# Fitting a nanobody to a mixed polar and nonpolar site on TPRKB

This site on the Schistocerca EKC/KEOPS complex subunit TPRKB-like protein mixes nonpolar helix faces with basic side chains and exposed loop backbone. A binder has to cover the greasy parts while giving partners to any polar groups it takes away from water. Every effect below comes from computed structures and their predicted interfaces, with no experimental confirmation.

Target sequence: MFREELDQDSGYSIVLFLVENVRNTPELRKLVISGGLECCIVKPSLIVNPFQVVVAGNKAVISMGRGKMSTRNIYTEILYNLSPTKQISQSLIKFGIDDKEDRILVCVLEKCGEKKAEEVLEKIQGDECPIDQLSKFTDVMLVKKTYKINDSECYSSNILDSVVSRISTKEIVV

Starting nanobody: QVQLVESGGGLVQAGGSLRLSCAASGSDLSDFVMGWYRQAPGKQRELVAAITGVGITDYADSVKGRFTLSRDNAKNTVYLQMNSLKPEDTAVYYCNVVLFRGYWGQGTQVTVSS

Co-folded model of the target and the binder:
């Protein structure tokens, strides 16, 4: 599992893990809605590096602490923050999973001493992968299309920096 | 199990108004983004409006300025106020959780005559 501390004032850490050959995606989505599963489930094809999700997660916990979230659910907020656009429903559809997905990136927020990520993993029927295998699932051309990263930008910066820049500046862009 | 019941559809003349309701039961959906969708005959189901738990809305371009989405979290209910209705708004209207979409109710028929 990948683990990173978020904004010091939030008291949260973010945990990321990959699962492939998932057999119960419809059940997991129902559990999220019923409150039986505290996570967000992200399409790994749109994620180039764990840091991309860290930036979205950190933005979410900062917004929560300021009472300025665009959604009411912190995990919905992370999905929204991953998107380069302000169109809420399109962002959730794009970055969230549907019932047919069998490869998932799971994102869990934990406070000190919590083991919520392990509890979430126990409910997933599939094979956990090392997080360093994320690049096997990434669709780089889809990422470039989604974040509108052109060829000239690819010569001057790496794709992660371009993606993080779009996530960080979303509220400024009209 | 989450259940969503759409109501408030009917037959109206162009320029008229309808108010749709979506009552949820089986789970509190106040933390989730709720959406109204429509499906005209021979067309794919499309999202027309969405609302967050804090009341932030977005709309499809085809309905902006005519449709207003609201929610009452205490009643676990979402409302779609449809004004200045056009014949092209004729469809079956459905509500759902934007992140879920695994089940669809019966919907409510909206028919706009010219």

Numbering is sequential along each chain and follows no antibody scheme. All mutations are in the binder.

## 1. V to I at position 54

V54 in CDR2 rests against the target's R72. This mutation is predicted to be strongly affinity-reducing. The model cannot place the mutant confidently, so its contacts are unknown. One extra methylene may be more than this spot can hold.

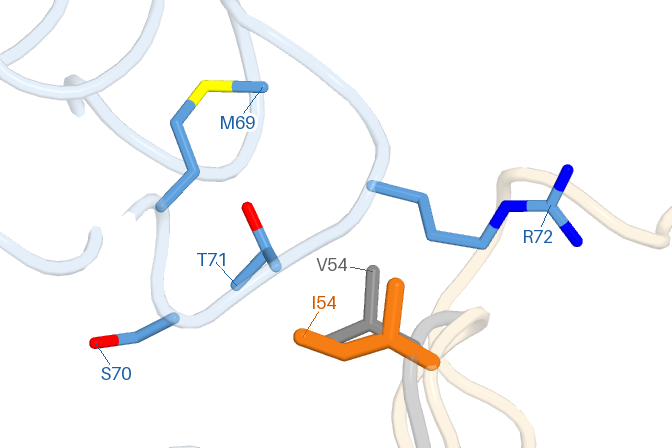
V to I at position 54 beside target M69 through R72, with the old side chain gray, the new one orange and target residues blue. Only one of the repeated predictions is pictured each time, with dashes for its possible hydrogen bonds; the discussion ignores those that don't recur across predictions.

## 2. V to S at position 54

Here the same valine, lying on the target's R72, becomes small and polar. Serine greatly weakens predicted binding and yields no reliable pose. Taken with isoleucine, this suggests that both the size and the nonpolar surface of valine matter.

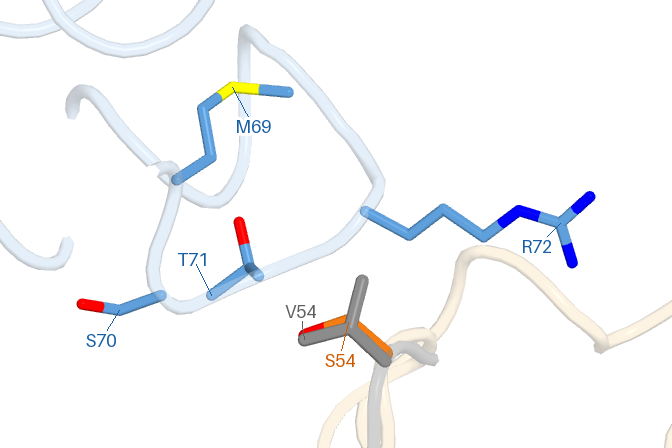
V to S at position 54, overlaid on the earlier pose beside target M69 through R72.

## 3. D to K at position 31

D31 in CDR1 lies against the target's R72 and forms a salt bridge with it. The mutant is predicted to bind far more loosely than the best design so far. Its placement is uncertain, but replacing an ion pair with two neighboring positive charges is a plausible cause.

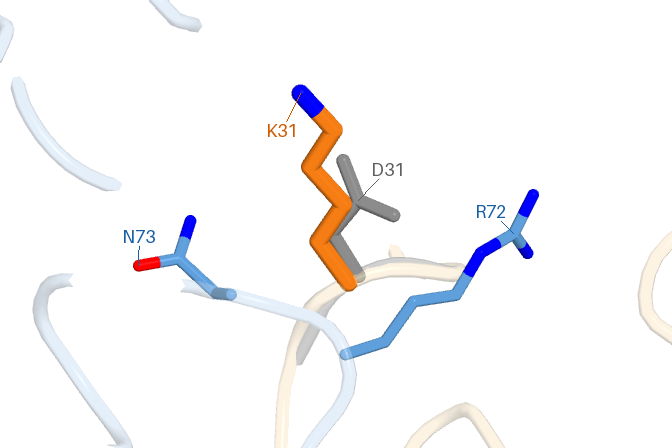
D to K at position 31, overlaid on the earlier pose near target R72 and N73.

## 4. V to Y at position 98

V98 in CDR3 sits against S89, L92 and I93 on a target helix. The prediction is a large loss of affinity, with no dependable pose. Valine already meets the helix, so a phenol ring probably has nowhere to go.

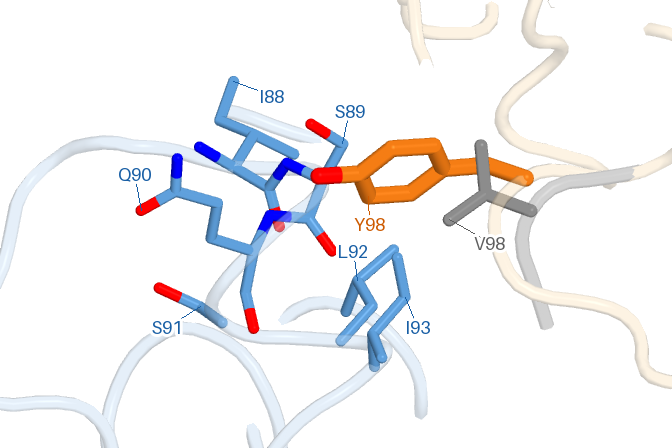
V to Y at position 98, overlaid on the earlier pose along target I88 through I93.

## 5. G to Y at position 53

G53 in CDR2 only grazes the target's R72. Tyrosine sharply weakens modelled binding and leaves the docking unresolved. The ring may crowd the target loop, or CDR2 may need backbone angles that come most easily to glycine.

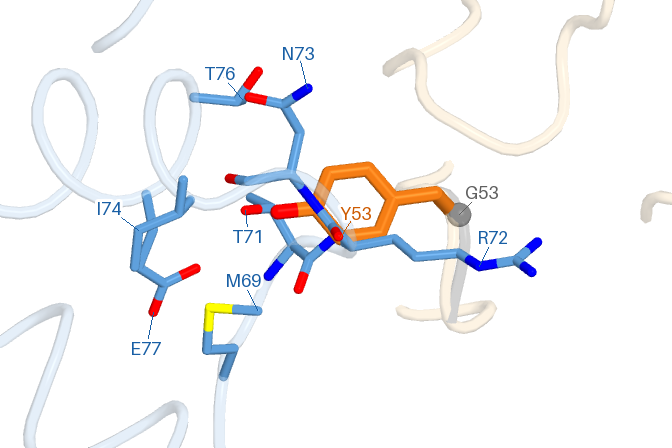
G to Y at position 53, overlaid on the earlier pose near target T71, R72, N73 and T76.

## 6. I to P at position 56

I56 in CDR2 contacts the target's S70 and I88. Expect a much looser binder than the best design so far, as no convincing complex emerges. Proline shortens the side chain's reach and restricts the backbone, and either could upset the fit.

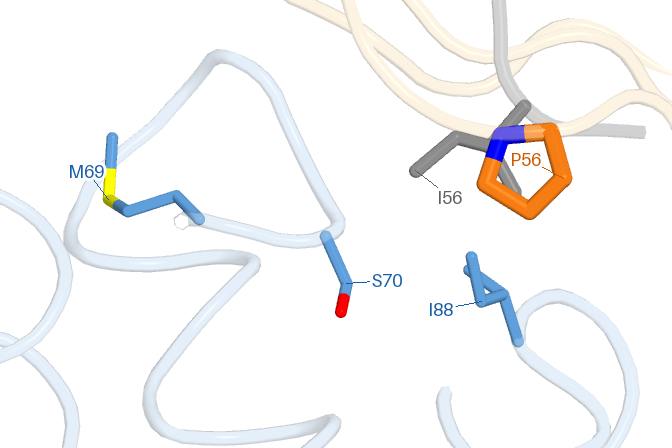
I to P at position 56 near target M69, S70 and I88.

## 7. D to Y at position 58

D58 in CDR2 hydrogen-bonds to the target backbone at I88 and S89. The mutation comes out as strongly affinity-reducing in the prediction, without a trustworthy pose. A carboxylate is a good acceptor for backbone NH groups, and tyrosine probably cannot reproduce that geometry.

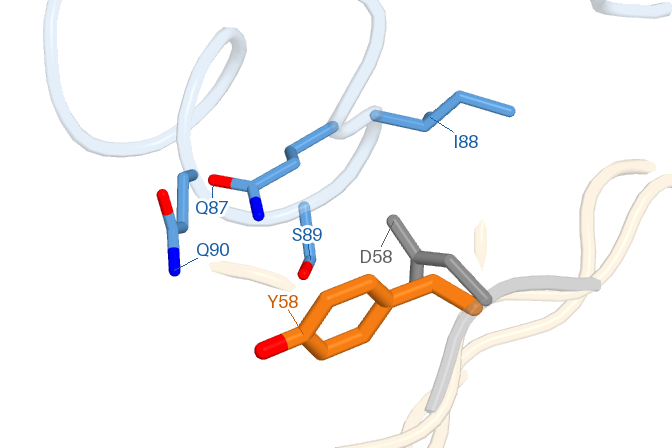
D to Y at position 58, overlaid on the earlier pose near target Q87 through Q90.

## 8. D to Q at position 31

This time the aspartate paired with the target's R72 becomes a neutral amide. Predicted binding weakens greatly, and the pose is uncertain. Since glutamine and lysine both fare badly, losing the salt bridge seems a better explanation than repulsion alone.

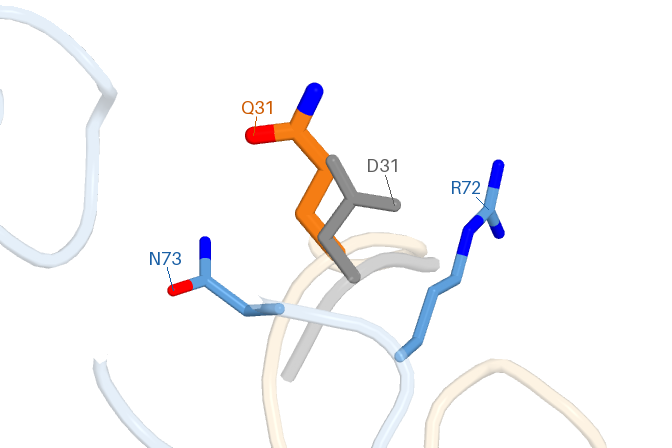
D to Q at position 31 near target R72 and N73.

## 9. D to S at position 58

The aspartate that bonds to the backbone of target I88 and S89 becomes a short alcohol. The mutant is modelled as far looser than the best design so far and has no settled pose. Small and large replacements both suffer, which points to a need for the carboxylate itself.

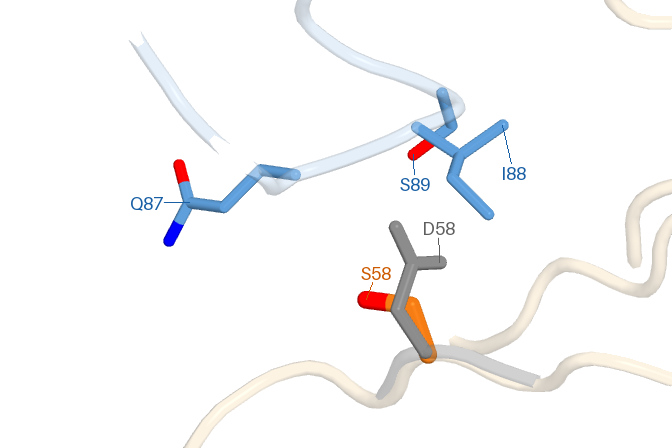
D to S at position 58, overlaid on the earlier pose near target Q87, I88 and S89.

## 10. S to Q at position 30

S30 in CDR1 makes only glancing contact with the target's R72. The computed effect is a large drop in affinity, with no reliable placement. So light a contact does not explain this, and the starting design remains the best so far.

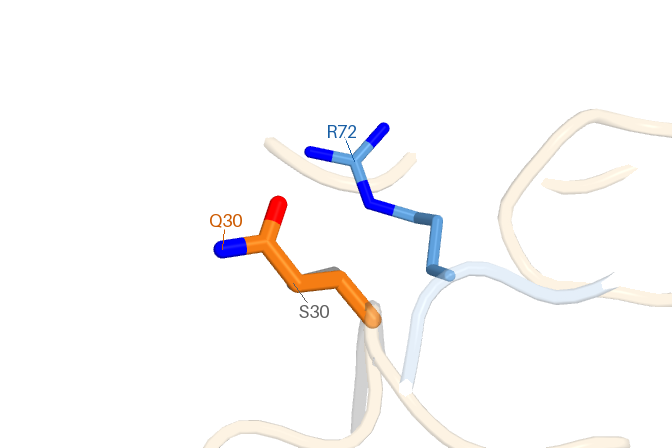
S to Q at position 30 near target R72.

## 11. F to L at position 100

F100 in CDR3 lies on the target's R29, K30 and I33, and its backbone hydrogen-bonds to R29. Leucine strengthens predicted binding and is carried forward.

L100 touches the same three residues, while the backbone bond to target R29 passes to binder R101, which also nears the like-charged target K43. Binder L99 leaves target L79 and L92 for I33. A smaller side chain may let the loop settle better, though these mixed changes offer no single clear cause.

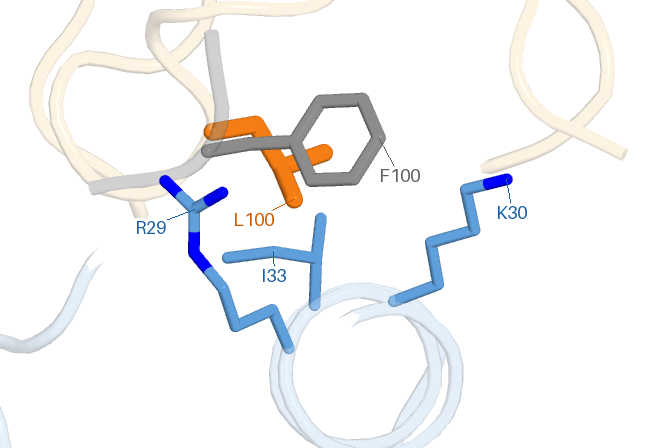
F to L at position 100 against target R29, K30 and I33.

## 12. F to S at position 32

In the design carrying L100, F32 in CDR1 leans on the target's I33. The mutant is expected to bind more loosely than the best design so far. S32 scarcely reaches I33, and although binder L99 regains target L79 and L92, that apparently cannot make up for the lost nonpolar cover.

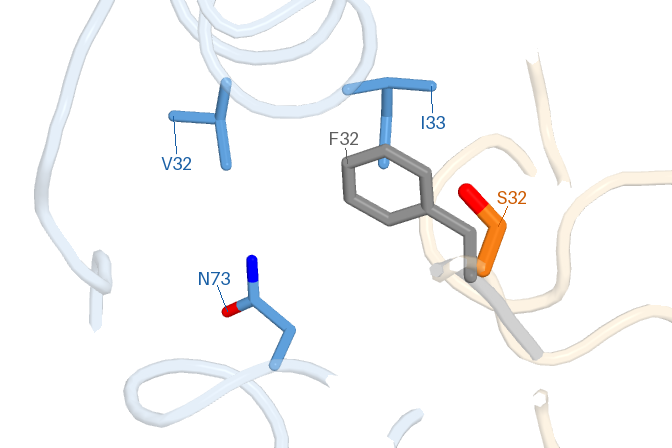
F to S at position 32 near target V32, I33 and N73.

## 13. F to G at position 32

Now the side chain touching the target's I33 is removed altogether. The predicted loss of affinity is large, and no credible pose remains. As with serine, the missing ring is the likely problem, perhaps compounded by a floppier CDR1.

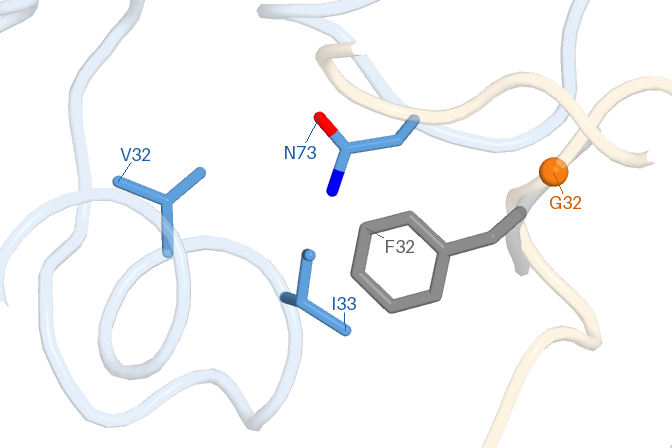
F to G at position 32 near target V32, I33 and N73.

## 14. T to S at position 52

T52 in CDR2 hydrogen-bonds to the backbone of target S70 and touches T71 and I88. Serine strengthens modelled binding and joins L100 in the best design so far.

S52 keeps the hydrogen bond but gives up the other contacts. Meanwhile, binder V54 reaches target S70 and binder L99 regains target L92. The hydroxyl seems to be the useful part, and dropping the methyl may let CDR2 sit closer.

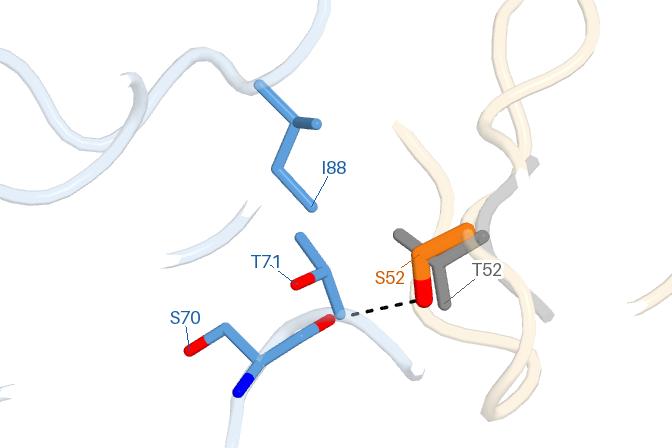
T to S at position 52 near target S70, T71 and I88.

## 15. I to P at position 56

This mutation returns in the design carrying S52 and L100, where I56 still contacts the target's S70 and I88. The mutant is predicted to be far looser than the best design so far. P56 makes no lasting contact with the target, supporting the idea that isoleucine's reach matters in both backgrounds.

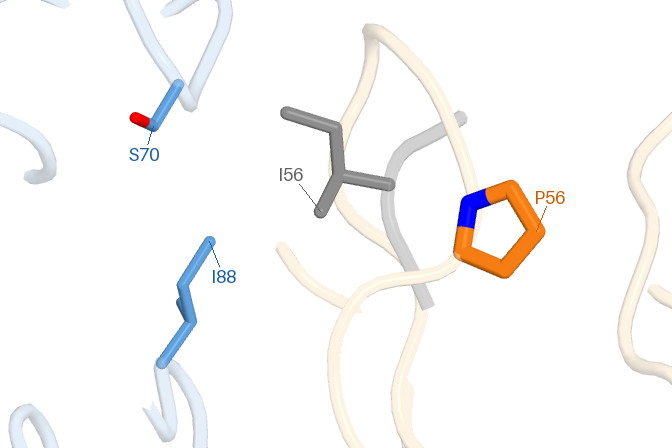
I to P at position 56 near target S70 and I88.

## 16. L to Y at position 99

L99 in CDR3 touches the target's I33 and L92, and its backbone hydrogen-bonds to R29. Tyrosine is predicted to be affinity-enhancing and is kept.

Y99 trades the contacts with target I33 and R29 for L79, G96 and I97 while keeping L92, so the ring probably fills a recess that leucine only partly occupies. Binder V2 now meets target I33 and S34, and binder L100 shifts from target K30 to V32. Binder R101 loses its backbone bond to target R29 but also moves clear of target K43.

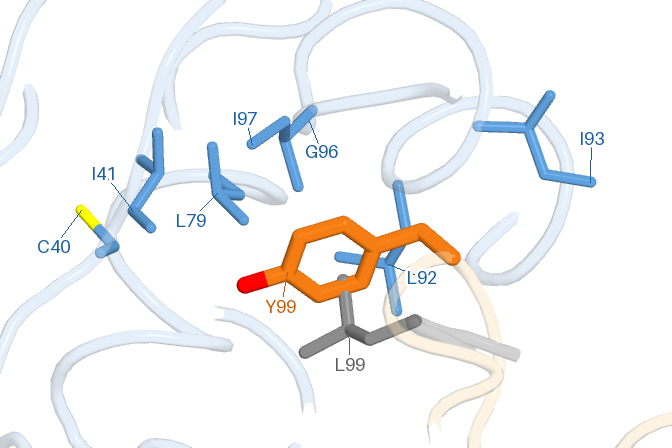
L to Y at position 99 near target L79, L92, G96 and I97.

## What this target wants from a binder

The best design overall combines F to L at position 100, T to S at position 52 and L to Y at position 99. It is predicted to bind far better than the start, with a confidently modelled interface.

Final nanobody: QVQLVESGGGLVQAGGSLRLSCAASGSDLSDFVMGWYRQAPGKQRELVAAISGVGITDYADSVKGRFTLSRDNAKNTVYLQMNSLKPEDTAVYYCNVVYLRGYWGQGTQVTVSS

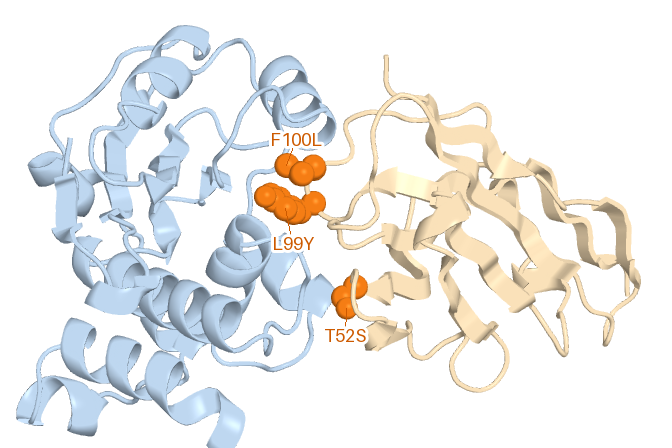
The final complex, with the target pale blue, the binder pale orange and the side chains that differ from the start as orange spheres.

The predictions favor three polar anchors on the binder: D31 paired with target R72, D58 bonded to the target backbone at I88 and S89, and a small hydroxyl at position 52 for the backbone of target S70.

They also favor closely sized hydrophobic contacts. Binder F32 and L100 cover target V32 and I33, V54 and I56 rest around target S70, and V98 meets target L92. Position 99 is the one tested spot that rewards a larger side chain, with tyrosine reaching target L79 and I97.

By the same predictions, avoid replacing either anchoring aspartate, stripping the ring from position 32, putting proline at 56, swapping V54 for isoleucine or serine, or adding bulk at 30, 53 or 98.